A tryptophan, with its broad aromatic ring, sits in one of the helices of our target, the Mrr-like N-terminal domain-containing restriction system protein of Pandoraea apista. The binder is a nanobody of 126 residues.

Target sequence: MSYAELDAAILKSVSGGYVTYSYLISKHGRLADSLAKPDYVGERNGWRLIDRRLQALRKRGEITFSRKEGWTIAASQAAEERKS

Starting nanobody: QVQLVESGGGLVQAGGSLRLSCAASGRTSSIDLMGWFRQAQGKEREFVATIFMFGNITYYTNSVKGRFTISRDDATNTVYLQMNSLKPEDTAIYYCAAVYIMERLDPGDPDYYDYWGQGTQVTVSS

Residues are numbered sequentially along each chain, not by an antibody scheme. All structures and binding effects here are inferred by computation, not observed. Each mutant is made from the best design so far and compared with it, beginning with the starting nanobody, which has no reliably modelled position on the target.

## Mutant 1: Y100W+G108Y

Problem: What does Y100W+G108Y, adding aromatic bulk to the binder's CDR3 loop, do?

Solution: Predicted binding is about the same. Neither design docks convincingly, so there are no contacts to compare, and the starting design stays.

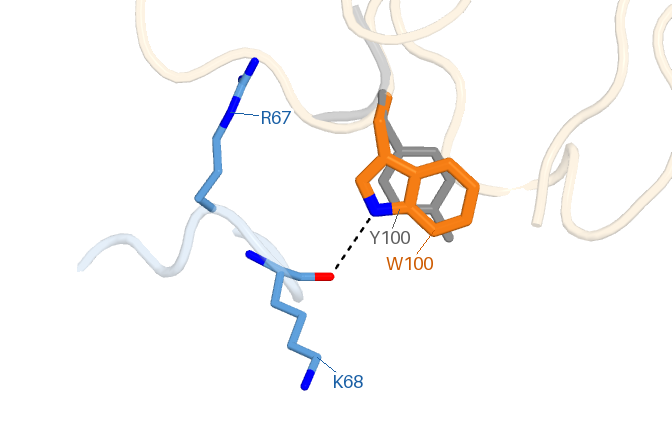
Y100W near target Arg67 and Lys68, with the old side chain gray, the new one orange and target residues blue. Each close-up shows one of several predicted models, with close polar atoms joined by dashes; the description keeps to bonds found in a majority of the models.

## Mutant 2: G108Y

Problem: How does G108Y fare alone?

Solution: It leaves predicted binding essentially unchanged and is set aside. Trading flexible glycine for a tyrosine ring does not settle the nanobody on the target.

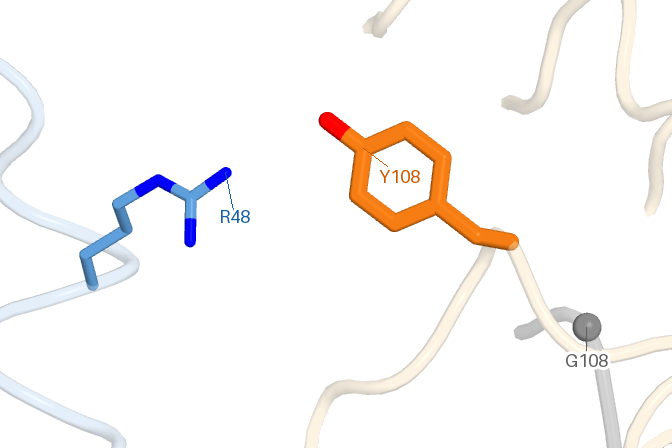
G108Y with target Arg48.

## Mutant 3: I31Y+D32A

Problem: In CDR1, I31Y+D32A adds a ring and removes a negative charge. What follows?

Solution: The mutant is predicted to bind about as before, still without a dependable placement. Neither replacement is kept.

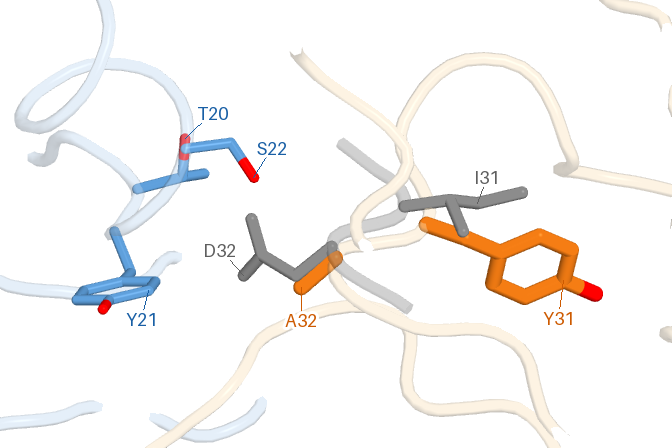
I31Y+D32A with target Thr20, Tyr21 and Ser22.

## Mutant 4: D32R+Y59G

Problem: What if D32R+Y59G reverses that charge and strips a ring from CDR2?

Solution: The pair is predicted to diminish binding and is dropped. With both designs uncertainly placed, no contact explains the loss.

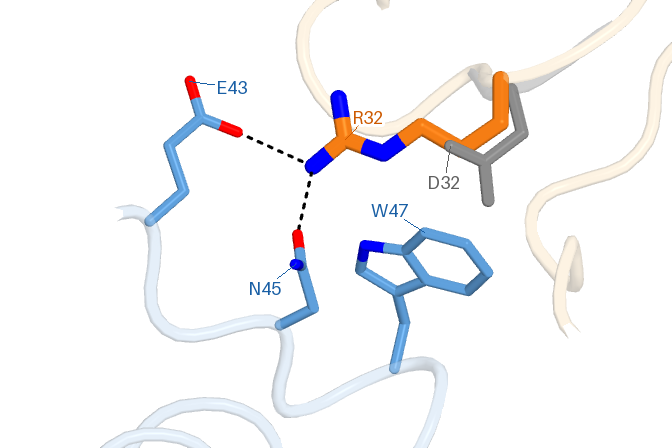
D32R with target Glu43, Asn45 and Trp47, the old binder laid onto the new pose.

## Mutant 5: E103D

Problem: Does shortening a CDR3 acid with E103D matter?

Solution: Predicted binding holds level. The charge is preserved, the docking remains unresolved, and the binder keeps Glu103.

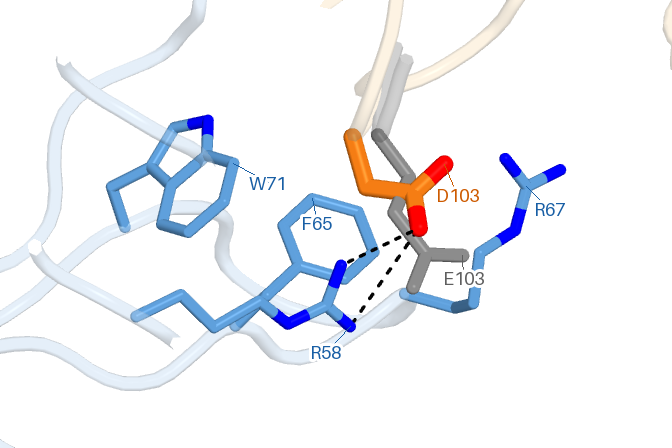
E103D with target Arg58, Phe65, Arg67 and Trp71.

## Mutant 6: D32S

Problem: What happens when D32S puts a small hydroxyl side chain in CDR1?

Solution: The mutant is predicted to bind more weakly, so Asp32 stays. The loss belongs to this one replacement, though there is no trustworthy interface to explain it.

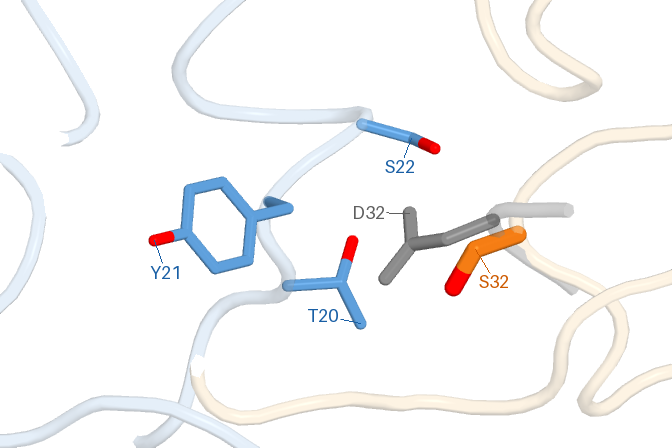
D32S with target Thr20, Tyr21 and Ser22.

## Mutant 7: D32N+F52L

Problem: D32N+F52L turns an acid into an amide and a CDR2 ring into a branched chain. What is the effect?

Solution: It is predicted to diminish binding and is discarded. Either replacement could be responsible, and the docking is too uncertain to say why.

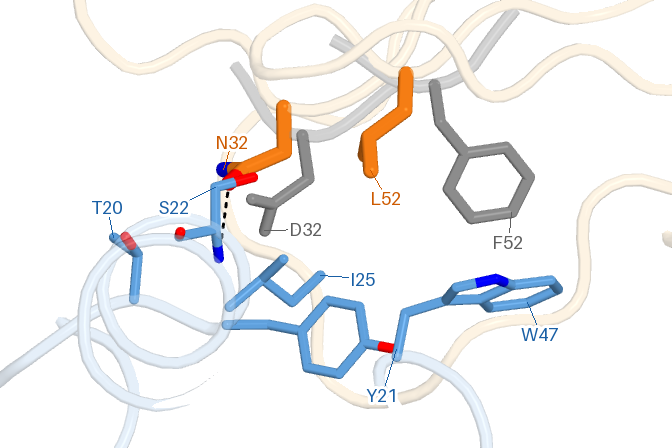
D32N+F52L with target Thr20, Tyr21, Ser22, Ile25 and Trp47.

## Mutant 8: M102R+P107L

Problem: How does the nanobody respond to M102R+P107L in CDR3?

Solution: It is predicted to bind far more tightly and becomes the best design so far. A credible complex now appears. Binder Leu107 rests against target Trp47, a natural hydrophobic pairing, while binder Arg102 only grazes target Tyr21, Phe65 and Trp71. Removing proline may also let the loop take a better shape, but the two replacements cannot be credited separately.

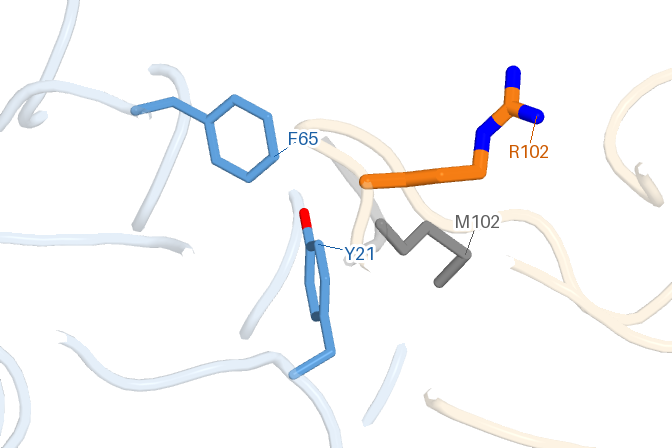
M102R with target Tyr21 and Phe65.

## Mutant 9: D32N+I101D

Problem: What comes of D32N+I101D, which removes an acid from CDR1 and adds one to CDR3?

Solution: The pair is predicted to diminish binding sharply and is not kept. Binder Asp32 hydrogen-bonds to target Thr20 and Ser22 and to the backbone of Tyr21 and Ser22; asparagine keeps bonds only to Ser22.

Binder Ile101 lies against target Thr20, Phe65 and Glu69. Aspartate loses Glu69 and bonds to the target's Tyr21 backbone, but placing a charge beside Phe65 is probably costly. Binder Asp106 also loses its salt bridge to target Arg48. New contacts from binder Met53 and Leu105 evidently do not compensate.

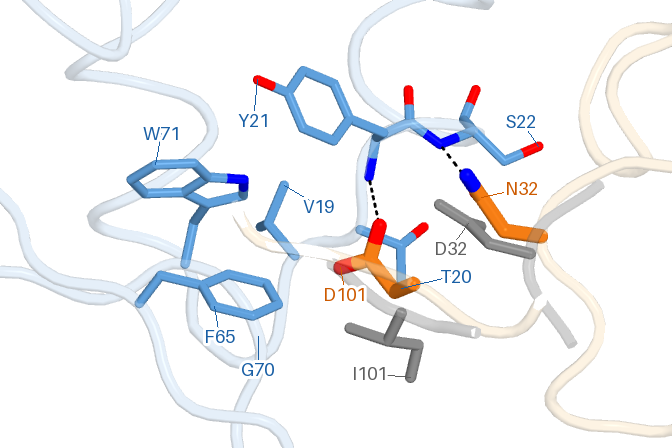
D32N+I101D with target Val19, Thr20, Tyr21, Ser22, Phe65, Gly70 and Trp71.

## Mutant 10: I57L+L107Q

Problem: I57L+L107Q swaps isomers in CDR2 and introduces an amide in CDR3. How does it fare?

Solution: This mutant is predicted to bind much more weakly and is dropped. Binder Ile57 sits against target Ile25 and Ser26, and Leu107 against target Trp47, but the mutant has no reliable placement. Polar glutamine may be a poor substitute beside the tryptophan, though the change at 57 could also contribute.

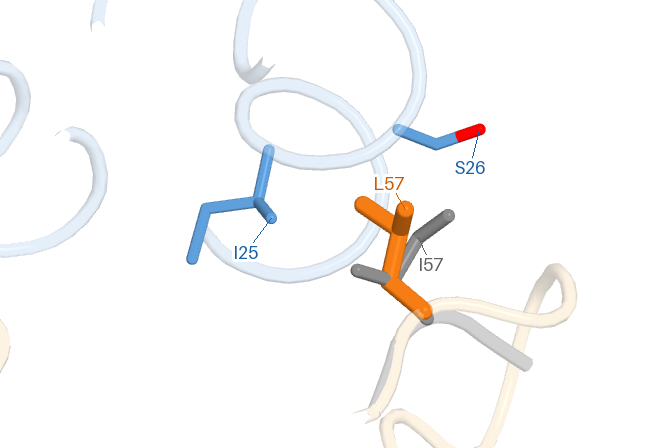
I57L with target Ile25 and Ser26, the mutant laid onto the earlier design's pose.

## Mutant 11: E103S+G108Y

Problem: What does E103S+G108Y do to the CDR3 interface?

Solution: It is predicted to boost binding, and both replacements carry forward. Binder Ser103 gives up glutamate's salt bridge to target Arg58, yet retains its backbone hydrogen bonds to target Tyr21 and Gln55 and its contact with Phe65 and Trp71. Where Gly108 made no lasting contact, binder Tyr108 hydrogen-bonds to target Asn45 and leans on Trp47.

G108Y made no difference in the starting design, so it may help only once the loop is seated. Its share of the gain is not isolated here.

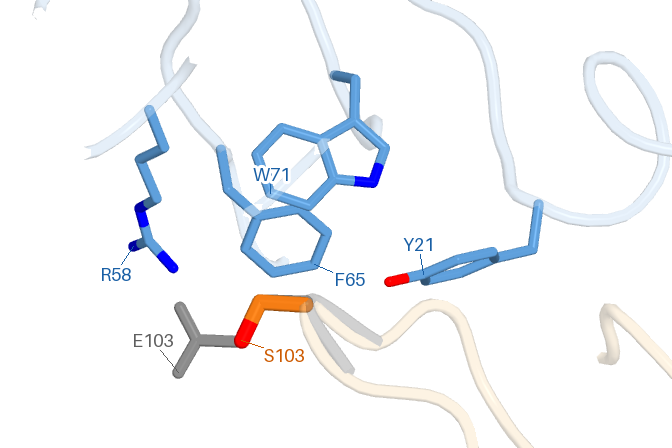
E103S with target Tyr21, Arg58, Phe65 and Trp71.

## Mutant 12: F52W

Problem: What is the effect of enlarging a CDR2 ring with F52W?

Solution: The mutant is predicted to bind far more weakly, so Phe52 stays. That binder residue nestles against target Ser22 and Ile25, and with tryptophan the complex is no longer well defined. The spot seems particular about shape.

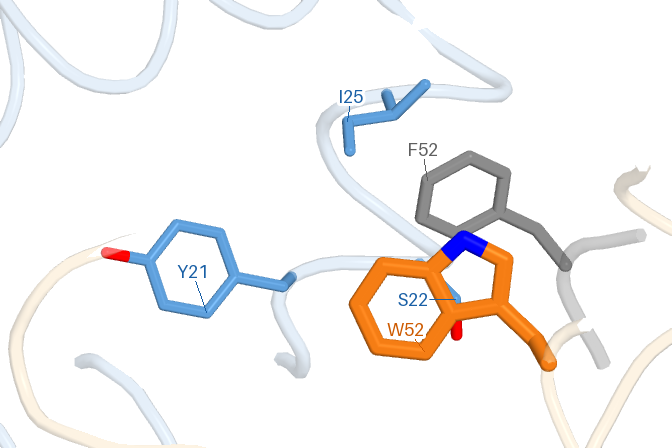
F52W with target Tyr21, Ser22 and Ile25.

## Mutant 13: F52K+R104Y

Problem: What if F52K+R104Y trades a ring for a charge in CDR2 and does the reverse in CDR3?

Solution: This is predicted to diminish binding greatly and is discarded. No dependable complex remains to replace binder Phe52's contacts with target Ser22 and Ile25, or Arg104's with target Gln55. Lysine plausibly suits the nonpolar Ile25 poorly, but either replacement could be the cause.

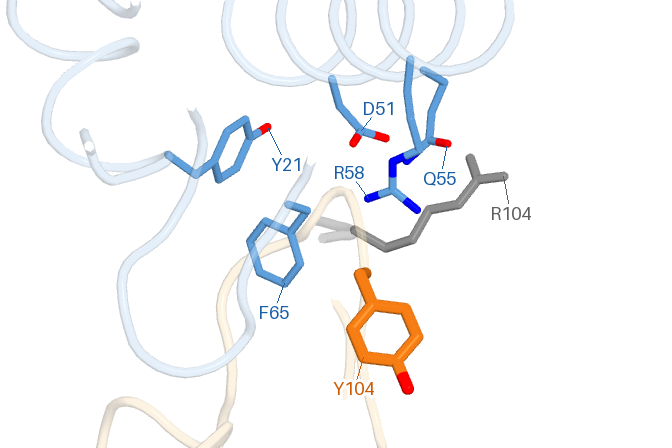
R104Y with target Tyr21, Asp51, Gln55, Arg58 and Phe65.

## Mutant 14: F54T+D106M

Problem: F54T+D106M shrinks a CDR2 side chain and removes a CDR3 charge. What results?

Solution: The mutant is predicted to bind more weakly and is set aside. Binder Phe54 spans target Ser22, Tyr23 and Ser26, whereas threonine no longer reaches Ser26. Binder Met106 merely brushes target Trp47 in place of aspartate's salt bridge to Arg48.

Binder Tyr108 also loses its bond to target Asn45, while binder Asp32 and Met53 gain backbone bonds to target Ser22, against which Asp32 no longer rests. The losses appear to outweigh the gains.

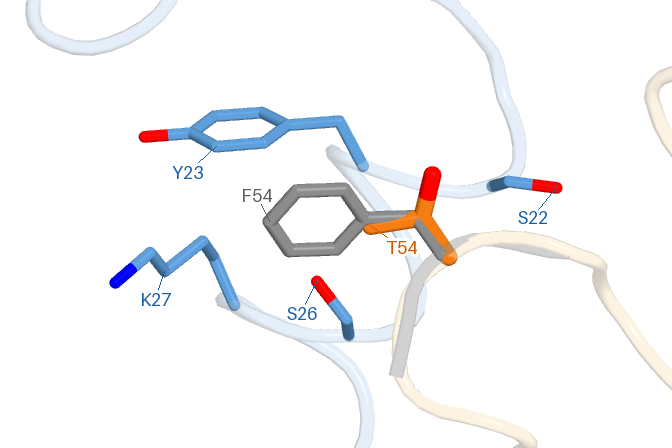
F54T with target Ser22, Tyr23, Ser26 and Lys27.

## Mutant 15: R104N

Problem: How does R104N, a shorter, neutral side chain in CDR3, affect binding?

Solution: It is predicted to diminish binding severely, so Arg104 remains. That binder residue lies along target Gln55, and with asparagine the docking becomes uncertain. Arginine's reach or charge probably matters, though one contact hardly explains so large a loss.

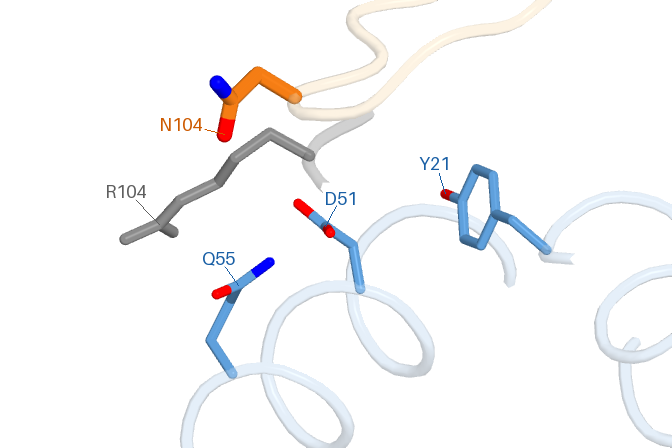
R104N with target Tyr21, Asp51 and Gln55.

## Mutant 16: D32T

Problem: What does D32T do in CDR1?

Solution: The mutant is predicted to bind more weakly and is not kept. Binder Thr32 touches target Thr20 and bonds through its own backbone to target Ser22, as Met53 now does, but aspartate's side-chain network across target residues 20 to 22 is gone. A carboxylate can accept several hydrogen bonds at once, which likely suits these hydroxyls and backbone groups.

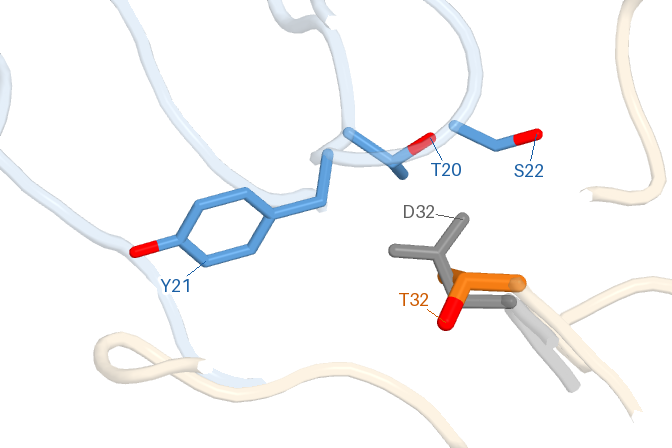
D32T with target Thr20, Tyr21 and Ser22.

## Mutant 17: L105G

Problem: What follows when L105G removes a CDR3 side chain?

Solution: The nanobody is predicted to bind much more weakly, so Leu105 stays. This binder residue contacts both Tyr21 and Trp47 of the target, and its backbone bonds to target Asp51. With glycine there is no convincing complex, probably because a hydrophobic anchor is lost and the loop loosens.

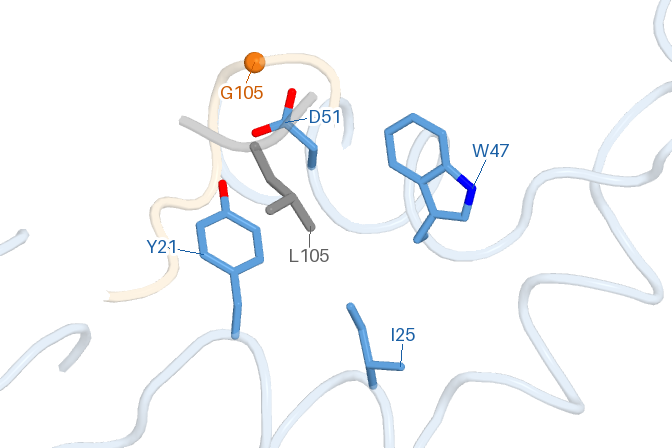
L105G with target Tyr21, Ile25, Trp47 and Asp51, the mutant laid onto the earlier design's pose.

## Mutant 18: Y100D

Problem: What happens when Y100D exchanges a CDR3 ring for an acid?

Solution: It is predicted to boost binding and is kept. Neither tyrosine nor aspartate makes a persistent contact with the target, so the contacts do not explain the gain.

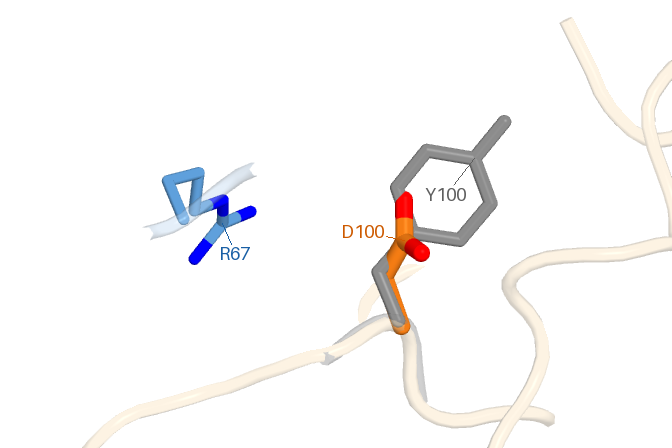
Y100D with target Arg67.

## What this target wants

The best design overall carries Y100D+M102R+E103S+P107L+G108Y. It is predicted to bind far more tightly than the start, with a confidently modelled interface.

Final nanobody: QVQLVESGGGLVQAGGSLRLSCAASGRTSSIDLMGWFRQAQGKEREFVATIFMFGNITYYTNSVKGRFTISRDDATNTVYLQMNSLKPEDTAIYYCAAVDIRSRLDLYDPDYYDYWGQGTQVTVSS

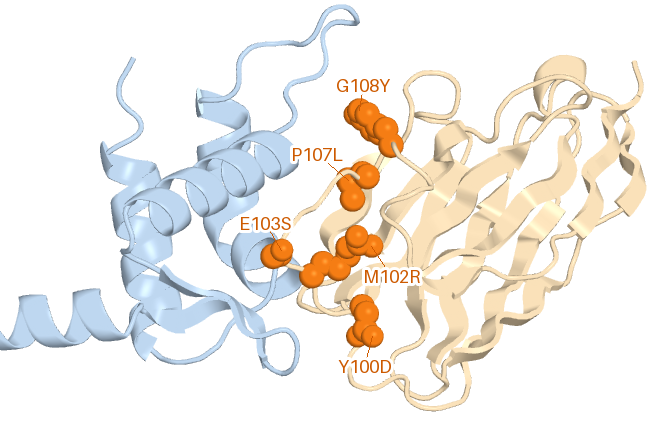
The whole final complex, with the target pale blue, the binder pale orange and side chains that differ from the start as orange spheres.

The predictions favor hydrophobic cover for target Trp47, supplied by binder Leu105, Leu107, Tyr108 and Tyr59. Binder Phe52, Phe54 and Ile57 cover the target helix from Tyr21 to Ser26, while Ile101 and a small Ser103 meet target Phe65.

Among polar contacts, they favor binder Asp32 for hydrogen bonds to target residues 20 to 22, Arg104 against target Gln55, and Asp106 paired with target Arg48. Binder Tyr108 bonds to target Asn45, and framework Lys65 forms an untested salt bridge to target Glu43. The bridge to target Arg58 appears dispensable. Binder Asp100 and Arg102 are worth retaining, though their roles are unclear.

The predictions argue against tryptophan at binder position 52, serine or threonine at 32, asparagine at 104 and glycine at 105. More tentatively, since these were tested only in pairs, they discourage polar replacements at 52, 54, 101 and 107 and removal of the charge at 106.